A tryptophan juts from a helix of the target, an Actinomycetes N-acetylglucosaminyldiphosphoundecaprenol N-acetyl-beta-D-mannosaminyltransferase, beside the surface on which a 63-residue minibinder rests. The binder has two helices joined by a loop. Nothing here is measured in a lab: all structures and outcomes are computed.

Target sequence: MTGLAPRSAILGMSLDALTMEQTVARCVTAVENRENLTIGVVNAAKAVRMRQDPALRESVVSCDLVVADGQAVVWASRILGRPLPERVAGIDLFTSLMAEGARRGHRAYFLGARQEVLDRVVERVRADYPGLVIAGARDGYFTDEDAPFVAAEIGASRPDLLFLGMTSPKKEIFCARYADDVKAGVIHGVGGSFDVFAGKVRRAPALWQKVGLEWLYRFLQEPLRLGPRYLSTNTRFAWMVVKEYVQGLGRRGGKG

Starting binder: GPEEEMREFLRDLHNAFMALMEHRREFPGDNLSDGVREMRDDLTNEVLALAALVPILAAIQAM

Computed backbone of the complex, before any changes:
């Protein structure tokens, strides 16, 4: 009975405290029950943006599952005493759902990215997940006027899984407005995961720790080169965590 | 634990930058896909957000 994980109420939002395995299992159940389950993912940048954009916030918090895509959100949850068990990265959930769907014969629809990227996604899905039924695919550069017709096309394909490879806020808005028209088992907004999945280099990099750590060290030593928007976002994120931590200290005597 | 979580994050960062390099080679100019741009920006913000949390953790541990 420990499979009913609590929610973590941090940074003005409520996140599902699920492992990757638990999230996949919940999604499989949603497909089998035709639940039209919507998944929202949150990283540090989105947590900040949600405070500034009420429409984005509503689109995310209204999702049936809200999971931590960003490692900084997981660390923040631990600092704030309401720990999430692990990061549920959107791309890892994307590939896990396709693997599970391939074993089960699920129907997947892919909406998003440029057509060239999408063609590679489809090619790779056929190669890596041959049991997955590709219900359809469409690039993500449709207009707001066309969006209802795109949703109707997706619904007609009868998808078990709908993956949204558009950027924020377009994917969240599409999900919030058209979930009932598409009637998928699961709707998962993956953003740039299509582009990463379509990439030719997918290997575990033996040198990655050396190259990645040196790059990271150099990256962190030049904050002024990173542009003002990155510094502003991360200052706000850190301040959100500090402010809530200090407020939690004031409640310690009454509720731990 | 945290060491494994950092390793997984660095793997994601590597894959995103490699996808960015491949994308630039195939689509030269200023036409980076919106998805690759968003992924770069999101991962950049995650690195900086993690770095910003380090002194907060240190201050808490000193208490």
């Amino acid at each position: 009975m420990t499979g009913l994980a609590p929610r973590s109420a941090i940074l003005g939002m409520s996140l599902d405290a699920l492992t990757m395995e638990q999230t996949v299992a919940r999604c499989v159940t949603a497909v089998e029950n035709r639940e039209n389950l919507t998944i929202g993912v949150v990283n540090a940048a989105k947590a900040v943006r949600m405070r500034q954009d009420p429409a984005l916030r509503e689109s995310v918090v209204s999702c049936d599952l809200v999971v931590a895509d960003g490692q900084a959100v997981v660390w923040a949850s631990r600092i704030l005493g309401r720990p999430l068990p692990e990061r549920v990265a959107g791309i890892d959930l994307f590939t896990s759902l396709m693997a599970e769907g391939a074993r089960r014969g699920h129907r997947a629809y892919f909406l998003g990215a440029r057509q060239e990227v999408l063609d590679r996604v489809v090619e790779r899905v056929r190669a890596d997940y041959p049991g997955l039924v590709i219900a359809g695919a469409r690039d993500g550069y449709f207009t707001d006027e066309d969006a209802p017709f795109v949703a109707a096309e997706i619904g007609a394909s009868r998808p078990d899984l709908l993956f949204l490879g558009m950027t924020s806020p377009k994917k969240e808005i599409f999900c919030a407005r058209y979930a009932d028209d598409v009637k998928a088992g699961v709707i998962h907004g993956v953003g740039g995961s299509f582009d990463v999945f379509a990439g030719k280099v997918r290997r575990a990099p033996a040198l990655w720790q050396k190259v990645g750590l040196e790059w990271l060290y150099r990256f962190l030593q030049e904050p002024l080169r990173l542009g003002p928007r990155y510094l502003s976002t991360n200052t706000r994120f850190a301040w959100m965590v500090v402010k809530e931590y200090v407020q939690g200290l004031g409640r310690r005597g009454g509720k731990g | 634990g945290p060491e494994e979580e950092m390793r997984e994050f660095l793997r994601d960062l590597h894959n995103a930058f490699m996808a960015l390099m491949e994308h630039r080679r195939e689509f030269p100019g200023d036409n980076l896909s919106d998805g690759v741009r968003e992924m770069r920006d999101d991962l950049t913000n995650e690195v900086l957000a993690l770095a910003a949390l380090v002194p907060i953790l240190a201050a808490i541990q000193a208490m």

Each step mutates the parent sequence, meaning the best design so far, and is compared with it. Mutated positions always belong to the binder.

Step 1 changes M to I at position 6, E to D at position 26 and E to Y at position 38. M6 has no steady contact, E26 forms a salt bridge with target R120, and E38 lies against target T167 while hydrogen bonding to the backbone of S168. Per the model, binding moves downward, and the parent sequence stays. The binder cannot be placed reliably, so there are no new contacts to interpret and no one mutation to blame.

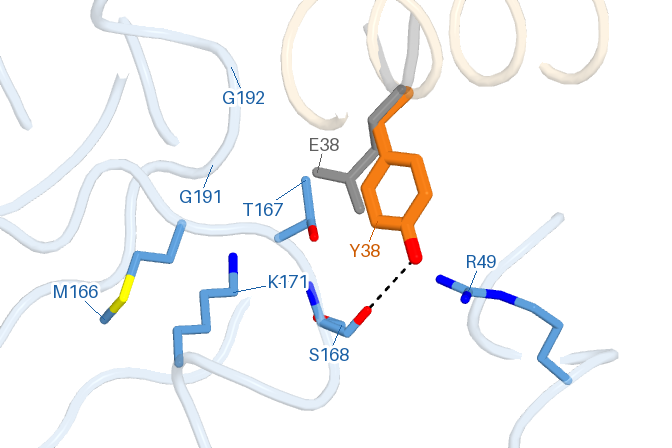
E to Y at position 38 near target T167, S168 and K171, with the old side chain gray, the new one orange and target residues blue. Dashes in these pictures mark polar contacts in a single prediction; the text follows the consensus of the predictions, so the two can differ.

Step 2 changes F to L at position 9 and A to I at position 51. F9 grazes target R87, and A51 has no steady partner. What the pair does is boost predicted binding greatly, and it becomes the parent sequence. L9 brushes target Q71 and R87, and I51 makes no lasting contact. Elsewhere, binder P2 meets target W75 and binder M39 meets target I91, while some polar contacts disappear. The helices may seat better, but local contacts do not explain so large a gain.

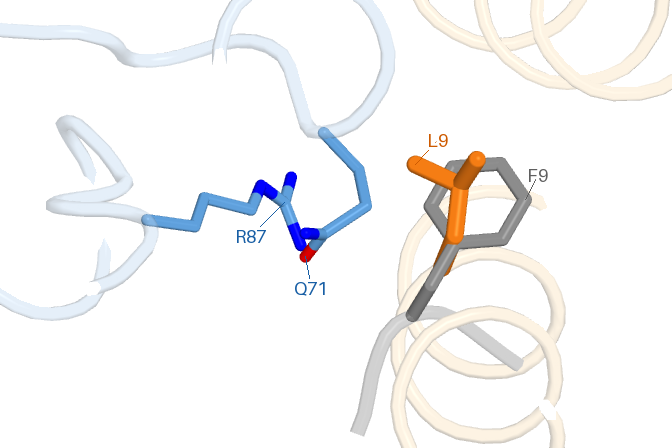
F to L at position 9, with target Q71 and R87.

Step 3 changes R to H at position 11, where the arginine has no regular contact with the target. Relative to the parent sequence, predicted binding persists about unchanged, and the mutation is not kept. H11 rests on target W208, a reminder that an added contact need not add anything useful.

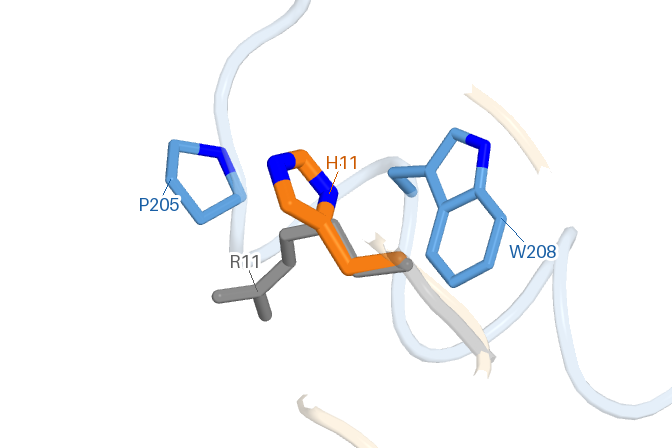
R to H at position 11, with target P205 and W208.

Step 4 changes H to F at position 14, N to E at position 15 and E to D at position 46. H14 touches target W208, N15 skims target V196, and E46 hydrogen bonds to the target backbone at A44, Q71 and A72. Modelled binding moves neither up nor down, so the parent sequence stands. F14 adds target W215, E15 pairs with target R203, and D46 keeps the backbone bonds. The shorter carboxylate apparently serves those backbone amides too, although gains and losses could be cancelling.

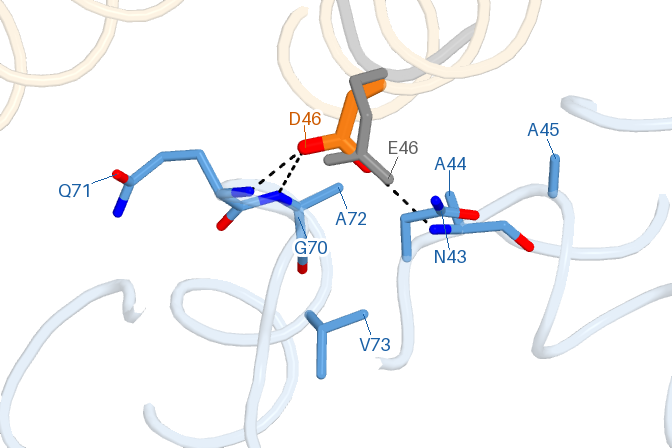
E to D at position 46, with target A44, G70, Q71 and A72.

Step 5 changes A to M at position 19, where the alanine sits against target V196. What this does is reduce predicted binding sharply, and it is discarded. M19 reaches target V201 as well as V196, but binder E26 loses its salt bridge and binder F27 leaves target R114. The longer side chain probably disturbs the seating of the first helix's end and the loop beyond.

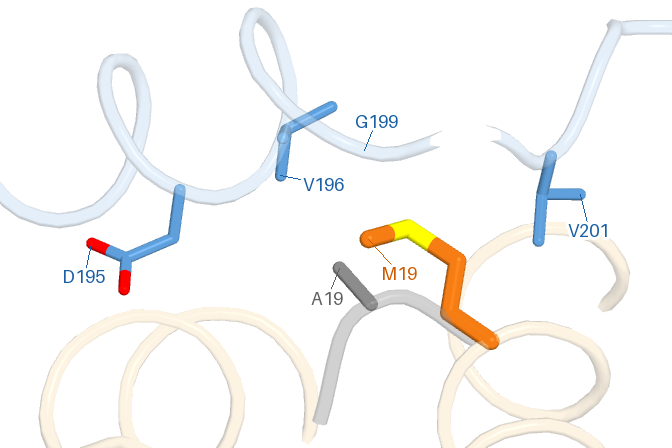
A to M at position 19, with target V196 and V201.

Step 6 changes A to L at position 16, a helical turn earlier, where the alanine just reaches target V196. Computed binding deteriorates, and the parent sequence stays. L16 finds no steady partner, and contacts along the first helix rearrange. This face of the helix seems to prefer small side chains.

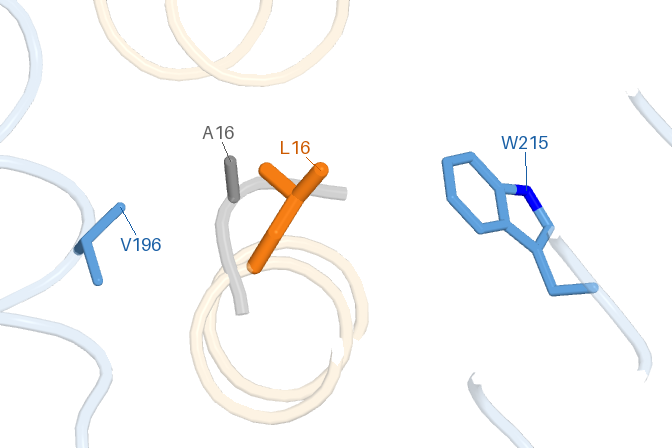
A to L at position 16, with target V196 and W215.

Step 7 changes F to I at position 27, E to P at position 38 and A to Q at position 52. In the loop, F27 lies on target R114 and E116. In the second helix, E38 touches target T167 and A52 grazes target N234 and A238. Per the model, binding moves far downward, and the set is dropped. I27 lands on target V196, Q52 presses on target N234 and A238, and P38 loses contact. Proline lacks the amide hydrogen a helix uses, making it a plausible but unisolated cause.

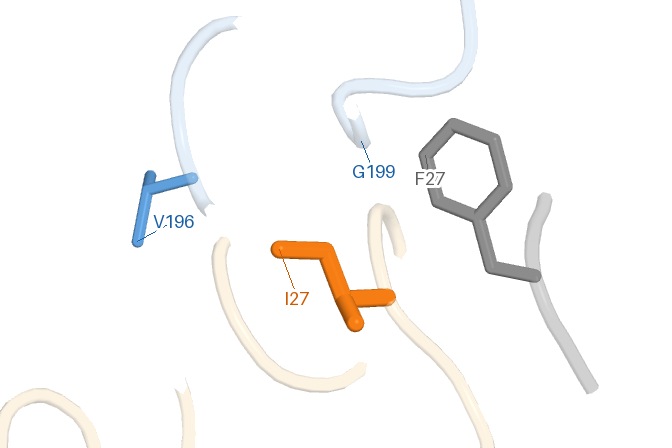
F to I at position 27, with target V196 and G199 and the old binder laid onto the new pose.

Step 8 changes D to N at position 30 and I to E at position 60. D30 forms a salt bridge from the loop to target R114, and I60 leans on target Y245. The effect is to reduce predicted binding, so neither is kept. N30 loses the bridge, while E60 still meets the tyrosine. Removing a paired charge or setting a new one against an aromatic ring could each account for the loss.

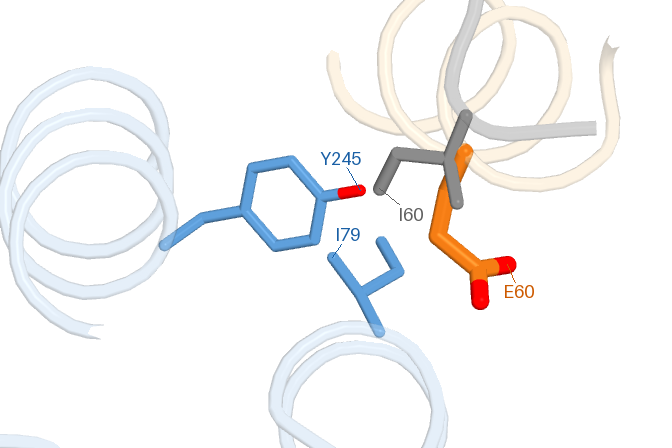
I to E at position 60, with target I79 and Y245.

Step 9 changes L to G at position 48, midway along the second helix, where the leucine contacts target L226, Y230 and N234. Predicted binding persists about unchanged, and the parent sequence is retained. G48 only brushes target N234. Glycine gives up packing and usually weakens helices, so the contacts do not explain this tolerance.

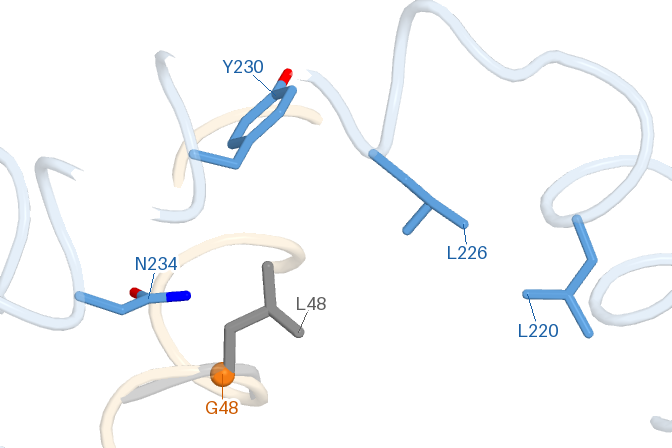
L to G at position 48, with target L226, Y230 and N234.

Step 10 changes H to L at position 14, D to Y at position 42 and L to F at position 53. H14 touches target W208, D42 hydrogen bonds to target N43, and L53 nestles among target A72, W75, I79, F237 and V241. Modelled binding moves steeply downward, and all three are discarded. No dependable pose emerges. A ring at position 42 or 53 may be too bulky, but neither is tested alone.

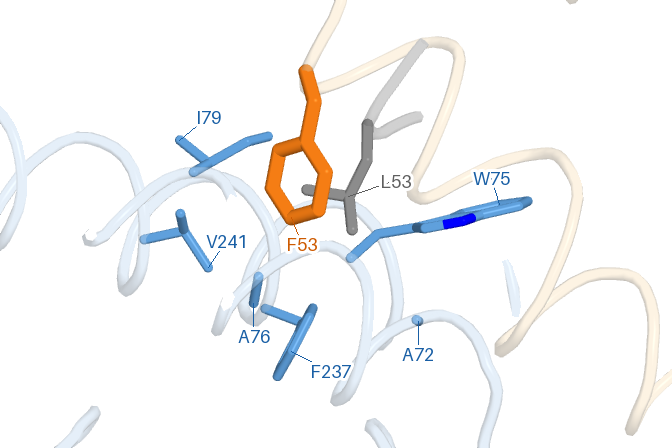
L to F at position 53, with target A72, W75, I79, F237 and V241.

Step 11 changes V to N at position 36, V to L at position 54 and L to D at position 57. V36 rests on target D195, while V54 and L57 lightly touch target W75 and I79, respectively. What the trio does is boost predicted binding, giving a new parent sequence. N36 stays on target D195, L54 has no steady contact, and D57 skims target W75 and I79. The pose shifts, bringing binder E8 and L9 onto target W75 and pairing E8 with target R78. An amide may suit the neighboring aspartate better than valine does, but the credit belongs to the set.

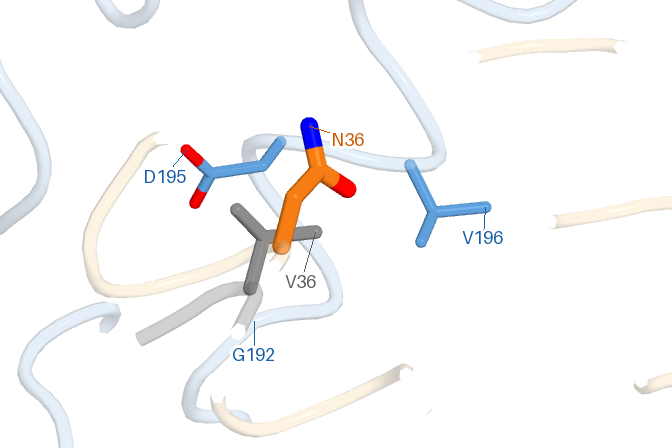
V to N at position 36, with target G192, D195 and V196.

Step 12 changes S to V at position 33 and I to E at position 56. S33 hydrogen bonds to target D195, and I56 fits against target I79, A238 and V242. Relative to the parent sequence, computed binding deteriorates severely, and both are dropped. V33 merely grazes target R114, E56 loses contact, and in the shifted pose binder I60 leaves target Y245. A charge facing that nonpolar patch probably lifts the helix end, and the lost serine bond may add to the cost.

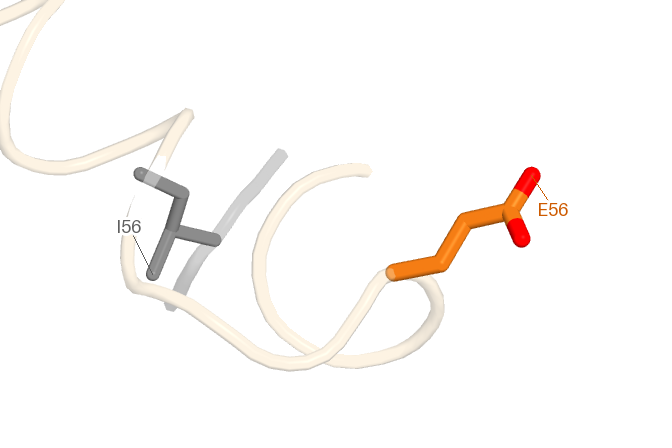
I to E at position 56, with the old binder laid onto the new pose and no target residue close enough to draw.

Step 13 changes D to L at position 57, restoring the starting residue where the aspartate skims target W75 and I79. Per the model, binding moves upward, and this becomes the parent sequence. L57 touches the same residues just as lightly. The likely benefit is removing a charge from a hydrophobic edge, perhaps helped by leucine's preference for helices. A favorable set, like that of step 11, can thus hide an unfavorable member.

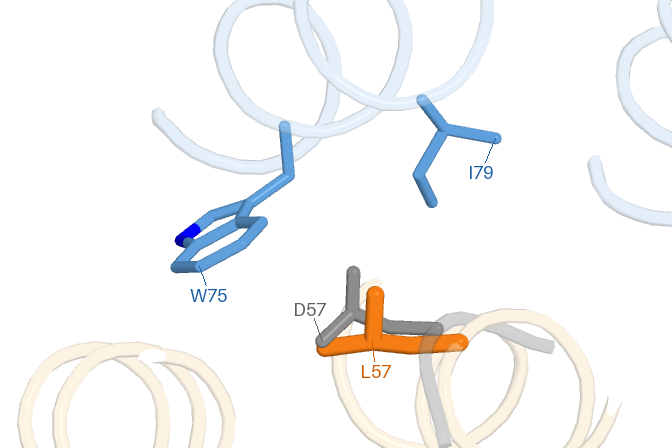
D to L at position 57, with target W75 and I79.

Step 14 changes S to R at position 33, D to Q at position 42 and L to Q at position 48. S33 and D42 hydrogen bond to target D195 and N43, respectively, and L48 contacts target F219, L226, Y230 and N234. Together they reduce predicted binding and are not kept. R33 sits by the like charge of target R114, Q42 loses its hydrogen bond, and Q48 gains one to target N234. Since position 48 tolerates glycine in an earlier parent sequence, the other two mutations are likelier causes.

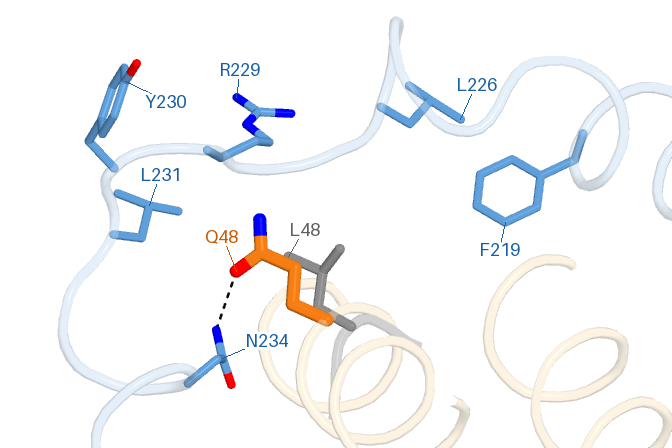
L to Q at position 48, with target F219, L226, Y230 and N234.

Step 15 changes L to W at position 50, where the leucine lies against target A72 and W75. Predicted binding deteriorates greatly, and the leucine stays. W50 contacts target Q71 and W75 but not A72, and binder L13 parts from target W215. The indole is probably too large to settle where leucine does.

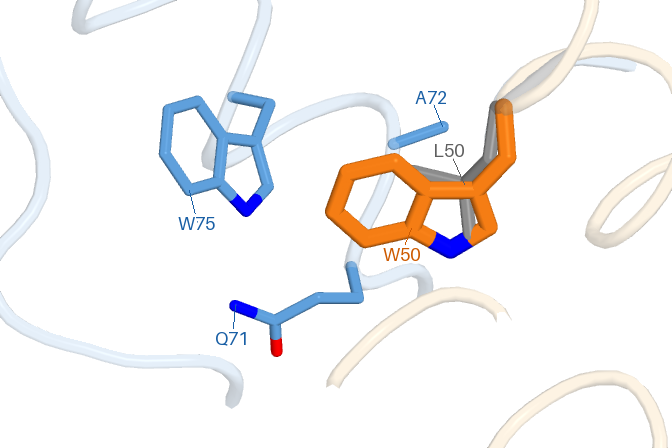
L to W at position 50, with target Q71, A72 and W75.

Step 16 changes R to M at position 24 and L to I at position 48. R24 forms a salt bridge with target E222, and L48 rests on target F219, L226, Y230 and N234. Modelled binding moves neither up nor down, leaving the parent sequence in place. M24 gives up the bridge, while I48 keeps the leucine's partners. That salt bridge appears to contribute little.

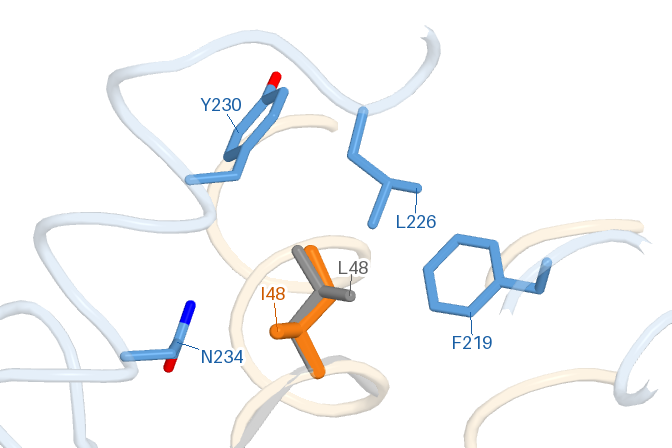
L to I at position 48, with target F219, L226, Y230 and N234.

Step 17 changes D to N at position 42 and I to A at position 51. D42 bonds to target N43 near the like charge of target D69, and I51 touches target L216. What the pair does, basically, is leave predicted binding as it was, and it is not carried forward. N42 keeps the hydrogen bond without the repulsion, while A51 loses contact. The effects may offset each other, or both may be small.

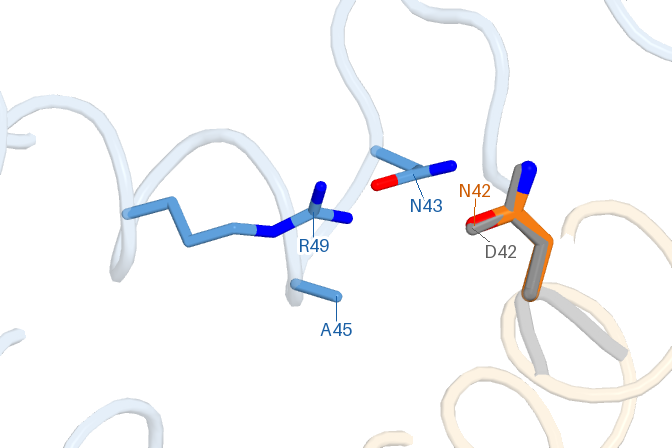
D to N at position 42, with target N43, A45 and R49.

The best design overall is the parent sequence from step 13: GPEEEMRELLRDLHNAFMALMEHRREFPGDNLSDGNREMRDDLTNEVLALIALLPILAAIQAM

It differs from the start by F to L at position 9, V to N at position 36, A to I at position 51 and V to L at position 54. Its predicted binding is far better, and its interface is modelled with confidence.

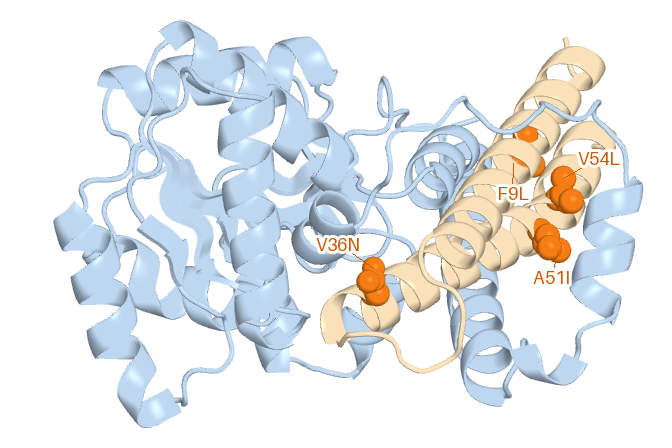
The whole final complex, with the target pale blue, the binder pale orange and side chains that differ from the start as orange spheres.

For this target, the predictions favor a second helix with aliphatic side chains at positions 50, 53, 56 and 60, facing the nonpolar surface around target A72, W75, I79, F237, V242 and Y245. Leucine is preferred to tryptophan at position 50 and to aspartate at position 57. Evidence from combined mutations also argues against a ring at position 53 and negative charges at positions 56 and 60.

In the polar part of the site, the favored designs keep a carboxylate at position 46 for the target backbone at Q71 and A72, aspartate or asparagine at position 42 for target N43, glutamate at position 38 by target T167, and serine at position 33 near target D195. Binder D41 and N45 bond to target R229 and N234, respectively, though neither is varied. On the first helix, the best design sets E5, E8 and L9 against target W75, and L13, H14 and F17 against target W215. Positions 11, 24 and 48 appear to allow some freedom, while the predictions favor keeping alanine at positions 16 and 19 and avoiding extra bulk there.